Researcher: The target is 6,7-dimethyl-8-ribityllumazine synthase from Chloroflexota, an enzyme of riboflavin biosynthesis. The site spans helices near both ends of its chain and neighbouring loops, and the binder is a 63-residue helical miniprotein.

Target: MEFQRLSVKDHSKMRIGIIVSEFNETITSRLLEGARDALLEAGIRSENIDIKRVAGAYEIPQAALRMAKTGTWDALVALGCVIRGETSHYEIVAHESSRGITEAAMSTGIPISLGILTTENTEQALDRSGGIQGNKGAEASLAAVKMAILFQEIDID

Starting binder: SNLSKEEIIEQGYEYVAEEAKKLPKMSINAKLKVFKKFLKSKGAKLSRKEMRASFDILLDKLD

The predicted pose of the binder on its target:
Amino acid sequence: MEFQRLSVKDHSKMRIGIIVSEFNETITSRLLEGARDALLEAGIRSENIDIKRVAGAYEIPQAALRMAKTGTWDALVALGCVIRGETSHYEIVAHESSRGITEAAMSTGIPISLGILTTENTEQALDRSGGIQGNKGAEASLAAVKMAILFQEIDID
Amino acid sequence: SNLSKEEIIEQGYEYVAEEAKKLPKMSINAKLKVFKKFLKSKGAKLSRKEMRASFDILLDKLD
């Protein structure tokens, strides 16, 4: 029996928060669509999916930490896109956004899945946002649900 | 108090329901934390099976 089947009832009542950055909107809108569609197919009710927008990937951890502290969501999904440019600024944003999300998840105990693309170019980002490499937003959203289920099974004891 | 375990569990359902009314939205995890804290405060000790069953009932009541 799959682990999800033991928690089917919990899926329908789960609350999921999505934080999506506006920078590289062409990409992040595709990540968001994939994430939302995957959550609905997994049985999450549309009224239990909240979407919050931030300017860029650097802002995502700050929003995620604030949201995780509210007790409103069972899991969060971080969606963003950072494409390498000419300077080392890319590396700072990519590293700090990912590290900040990990810190927010570990400090609050709320699952926060990483759906921030960090790619060399736009083609790679398109490939991973509904292209030939799938949709990382969809993958991150399902990972968040699975982590929330795992945490509930651990915490019921 | 001289309440039975079953009576304490029933009080827990009402307690979490009232807490959920005060907050516009609560996650499943937040509801579980509040429920467990209430039961502990009343001295109720539930097995894993009892906790799973009672919490499932609680979630159905709050639907």

Modeller: The structures and effects on binding are a model's best guesses, not measurements.

Researcher: How does L59Y+D60L compare with the starting design?

Modeller: Its predicted affinity falls short. Binder Y59 adds hydrogen bonds to the target backbone at S12 and K13, but L60 cannot keep the salt bridge to target K9, and binder I28 slips off target K13 and M14. Those losses may outweigh the gains.

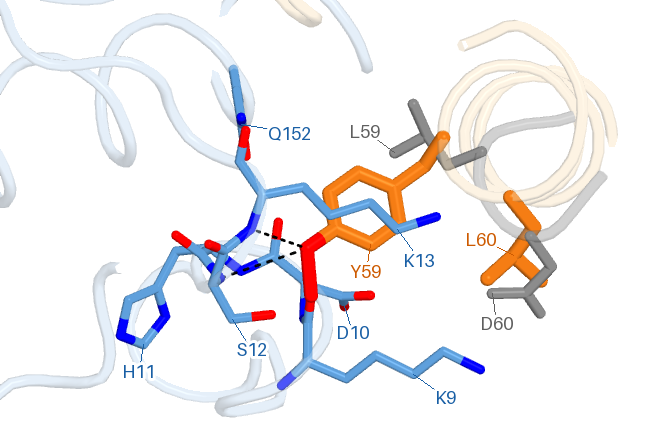
L59Y+D60L near target K9, S12 and K13, with old side chains gray, new ones orange and target residues blue. The close-ups each come from a single predicted structure, whose polar contacts are dashed; some don't hold up in repeat predictions, and the text doesn't count them.

Researcher: Is R52K a stronger binder?

Modeller: No, it is predicted to bind about as well. In binder helix 3, lysine gives up arginine's salt bridges to target D10 and E153. Binder R48 picks up E153, which may compensate.

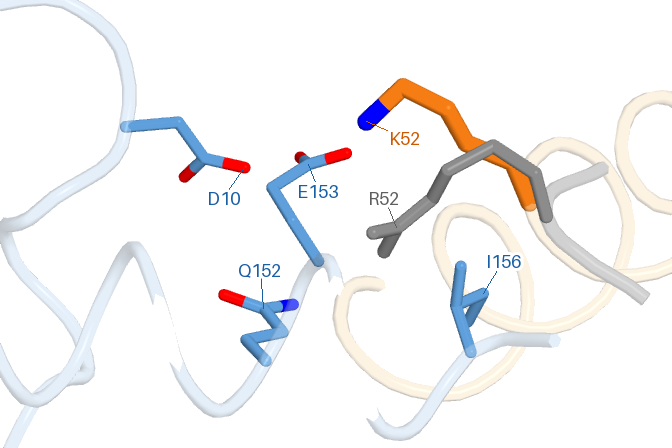
R52K near target D10, E153 and I156.

Researcher: Is L59G+D63L a poorer binder than the current lead?

Modeller: Yes, poorer in the prediction. Glycine removes most of the packing against target K13, and leucine at the binder's tail forfeits the salt bridge to target R45. Either could matter.

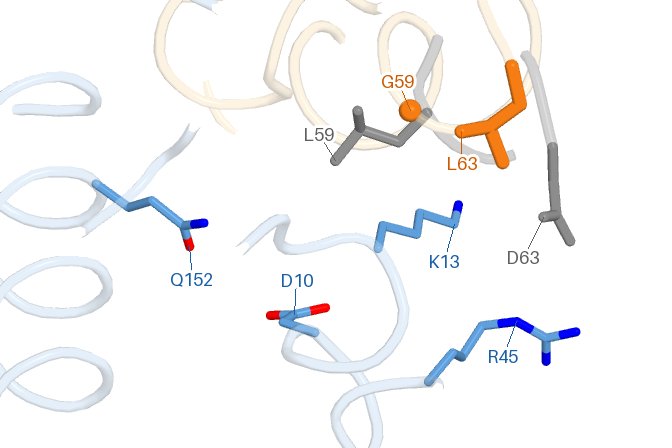
L59G+D63L near target K13 and R45.

Researcher: Is S27K worth making?

Modeller: Probably not; binding is predicted to fall sharply. Serine, in the loop before binder helix 2, hydrogen-bonds to the target's G71 backbone and nestles against W73 and D74. With lysine, no reliable binding arrangement emerges, perhaps for lack of room.

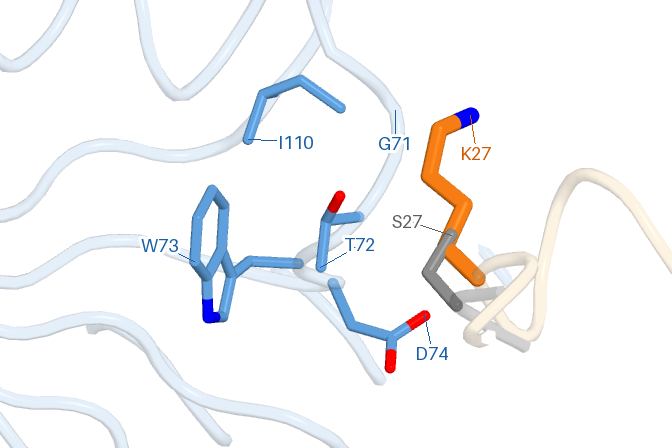
S27K near target G71, W73 and D74.

Researcher: How does L32I+R52H compare?

Modeller: It falls far short in the model, with no trustworthy placement. Binder L32 rests on target D155 and I156, while R52 pairs with D10 and E153. Since lysine is tolerated at 52, I suspect the branching at 32 or histidine's short, mostly neutral side chain.

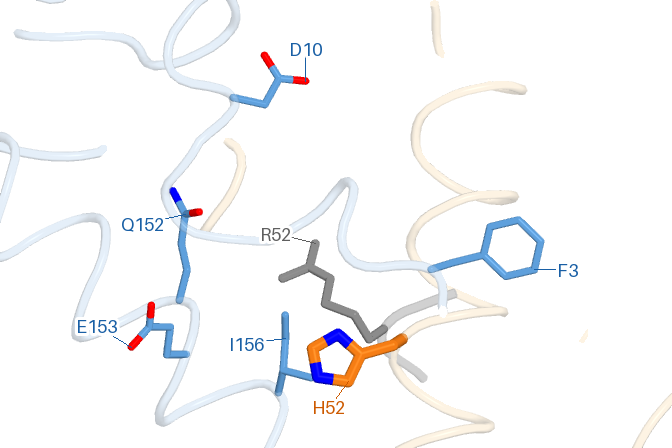
R52H near target D10, E153 and I156.

Researcher: Does I28L+D60Y bind more strongly?

Modeller: No, it is expected to be weaker. Leucine keeps isoleucine's contacts with target K13, M14 and D74, while tyrosine loses the K9 salt bridge. That implicates position 60, though the pair doesn't isolate it.

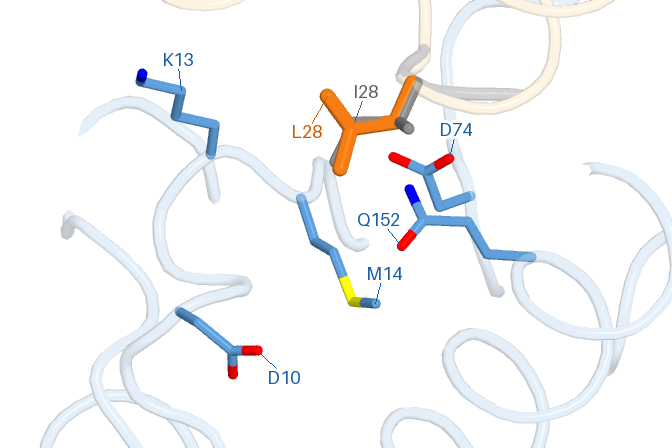
I28L near target K13, M14 and D74.

Researcher: Is K25F+D63H poorer?

Modeller: Yes, predicted to be much poorer, and the model cannot settle on a complex. Binder K25 lies against target R15 despite their like charges, and D63 pairs with target R45. Both side chains change, so the blame is unclear.

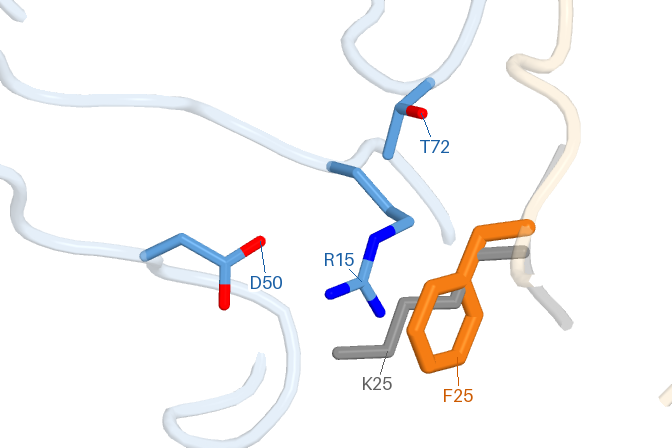
K25F near target R15 and T72.

Researcher: Is K25Y worth it?

Modeller: Probably not; the model expects weaker binding. Tyrosine removes the like-charge pairing, stays against target R15 and also reaches T72. These contacts don't explain the decline.

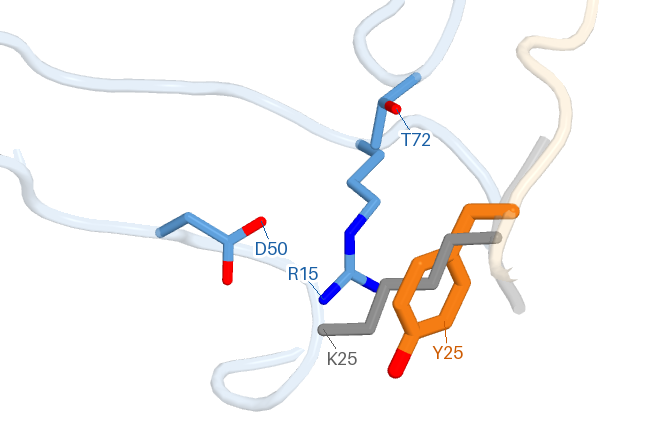
K25Y near target R15 and T72.

Researcher: Where does I28N+D63Q stand against the current lead?

Modeller: Below it in predicted affinity. Binder N28 keeps the backbone hydrogen bond to target D74 but no longer packs against K13 and M14, plausibly because it is too polar. Neutral Q63 also loses the R45 salt bridge.

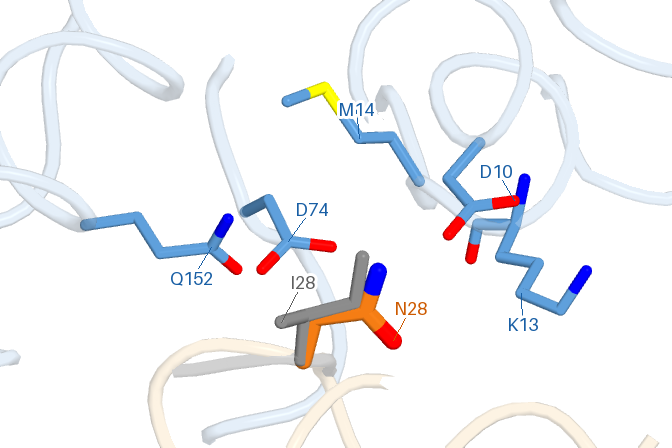
I28N near target K13, M14 and D74.

Researcher: Is I28L+L32V stronger?

Modeller: No, it is modelled as far weaker, without a dependable fit. L28 kept its contacts earlier, so suspicion falls on V32. Like isoleucine, valine branches close to the backbone and may sit badly against target D155 and I156, though neither is tested alone.

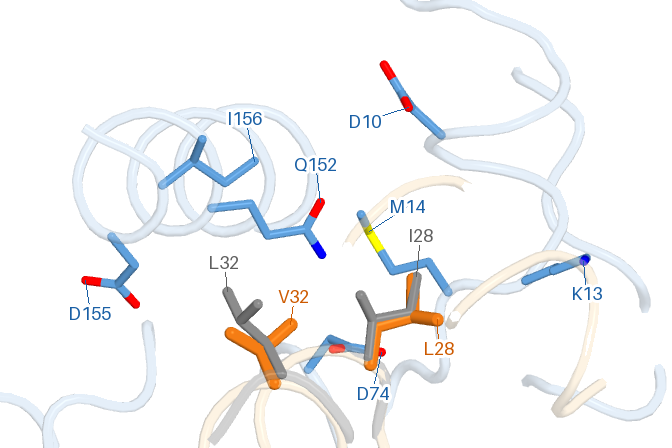
I28L+L32V near target M14, D74, D155 and I156.

Researcher: Is I28V a poorer binder?

Modeller: No, it is predicted to be better and becomes the current lead. At the start of binder helix 2, valine still packs against target K13 and M14, and its backbone still bonds to D74. Binder S27 gains a hydrogen bond to D74, and N29 one to the target's A148 backbone. The smaller side chain may seat the helix better, although weaker variants also gain those bonds.

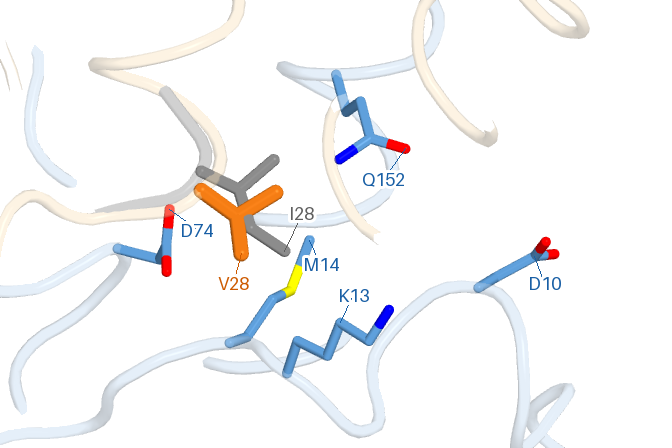
I28V near target K13, M14 and D74.

Researcher: Would A30L+D56S be worthwhile?

Modeller: Probably, yes. A gain in binding is predicted, and both mutations join I28V in the current lead. Binder L30 packs against target G71, which alanine only grazes, while position 56 has no lasting target contact either way. The added nonpolar contact may help, despite some lost contacts at binder S27 and R52, but neither mutation is isolated.

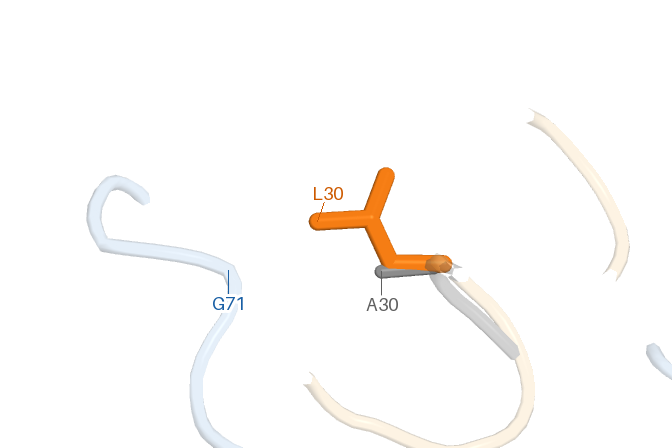
A30L near target G71.

Researcher: How does R52K compare on this background?

Modeller: It matches the current lead closely in the prediction, so arginine stays. Lysine keeps the salt bridge to target E153 and packs against I156, suggesting that either long, positive side chain serves.

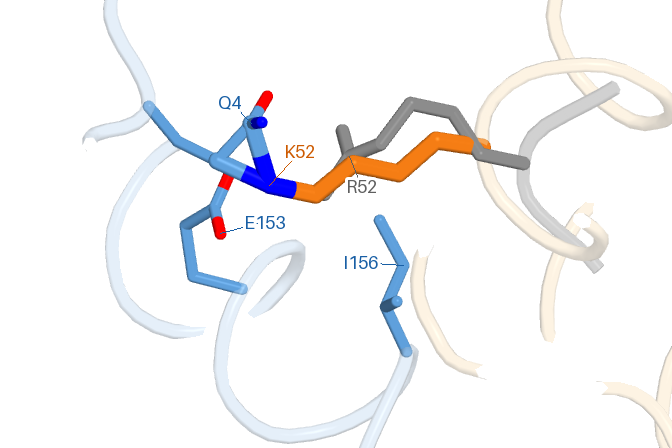
R52K near target E153 and I156.

Researcher: Is N29S stronger?

Modeller: No, the computed binding is much weaker. Binder N29 packs against target D74 and Q152 and hydrogen-bonds to Q152 and the A148 backbone. Serine keeps only the backbone bond to D74, and binder L23, K25 and L32 lose contacts too. It seems too small to fill the space.

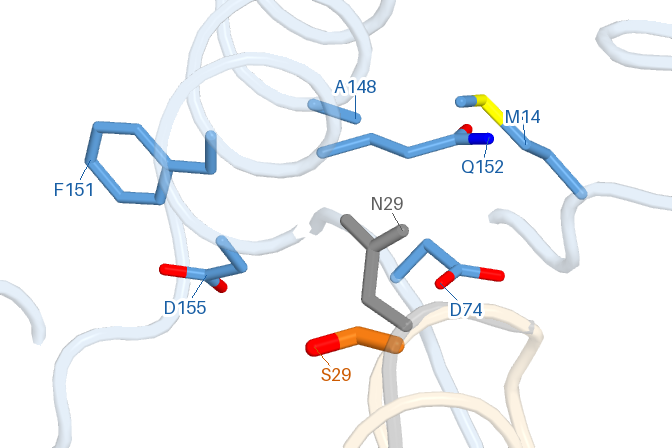
N29S near target D74, A148 and Q152.

Researcher: Is L23M+N29L poorer?

Modeller: No, it is modelled as equivalent and isn't kept. Binder L29 loses asparagine's side-chain hydrogen bonds but packs against target D74, F151 and Q152, while M23 extends from target G71 to T72. Filling the space at 29 may matter more than polarity, unless methionine is compensating.

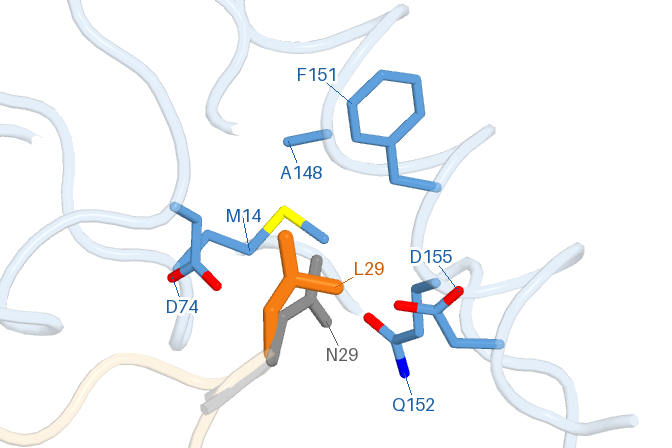
N29L near target D74, F151 and Q152.

Researcher: Is A20V+S47T worth making?

Modeller: Probably, yes. Binding is expected to improve, and both enter the current lead. Neither position, in binder helix 1 or the loop before helix 3, holds a steady target contact, and binder R48 loses a hydrogen bond to the target's E153 backbone. The contacts don't explain the gain; a steadier binder fold is one possibility.

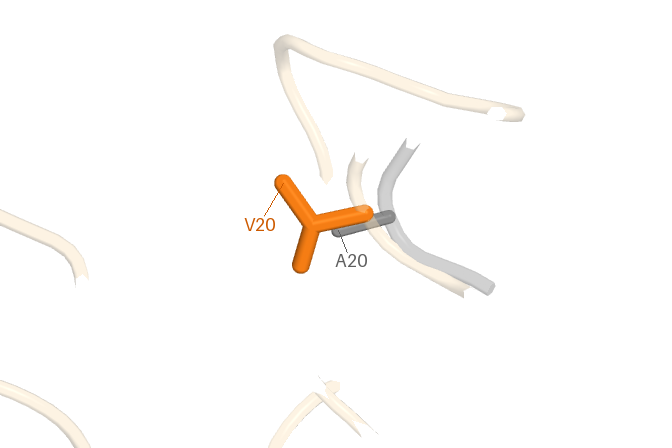
A20V, with no target residue close enough to draw.

Researcher: How does R48K measure up?

Modeller: Its predicted affinity is about level, so arginine remains. In binder helix 3, lysine keeps the salt bridge to target D157 but lets go of E153 and I156. Binder R52 takes up packing against I156, possibly offsetting that.

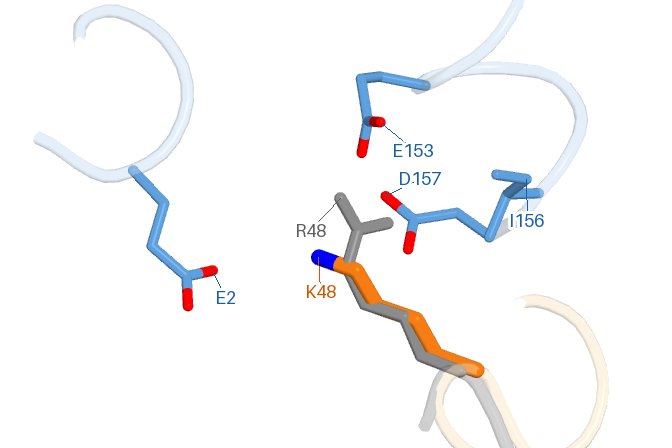
R48K near target E153, I156 and D157.

Researcher: Is K25G+S27H stronger?

Modeller: No, it is predicted to be far weaker, with no convincing bound arrangement. Glycine removes the side chain lying on target R15, and histidine puts bulk where serine fits against G71, W73 and D74. Crowding would agree with S27K, but glycine could also loosen the loop.

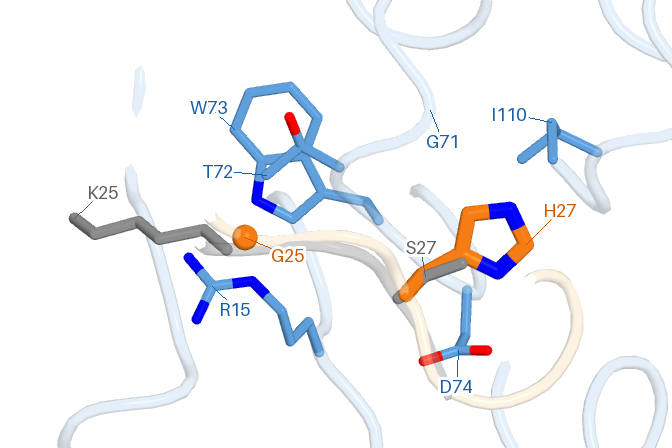
K25G+S27H near target R15, G71, W73 and D74.

Researcher: Which design is best overall?

Modeller: The one carrying A20V+I28V+A30L+S47T+D56S. It is predicted to bind far better than the start, with a confidently modelled interface.

Final binder: SNLSKEEIIEQGYEYVAEEVKKLPKMSVNLKLKVFKKFLKSKGAKLTRKEMRASFSILLDKLD

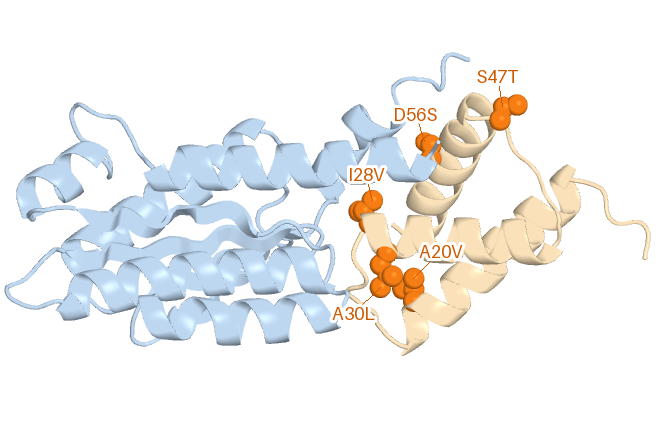
The whole final complex, with the target pale blue, the binder pale orange and side chains changed from the start as orange spheres.

Researcher: What does this target want from a binder?

Modeller: The predictions favor a close fit of binder positions 27 to 30 against the target's G71–D74 loop. That means small serine at 27, compact nonpolar valine at 28 against target K13 and M14, asparagine or perhaps leucine at 29 against Q152, and possibly leucine at 30 against G71. Binder L32 and M51 cover target I156, and K36 bonds to the target backbone at D155 and D157.

Around that core, they favor long positive side chains at binder 48 and 52, facing target E153 and D157, and acids at 60 and 63, facing K13 and R45. They argue against bulk at 27, serine at 29 and an aromatic in place of K25. On the weaker evidence of paired mutations, they also discourage asparagine at 28, valine or isoleucine at 32, and removing the acids at 60 and 63.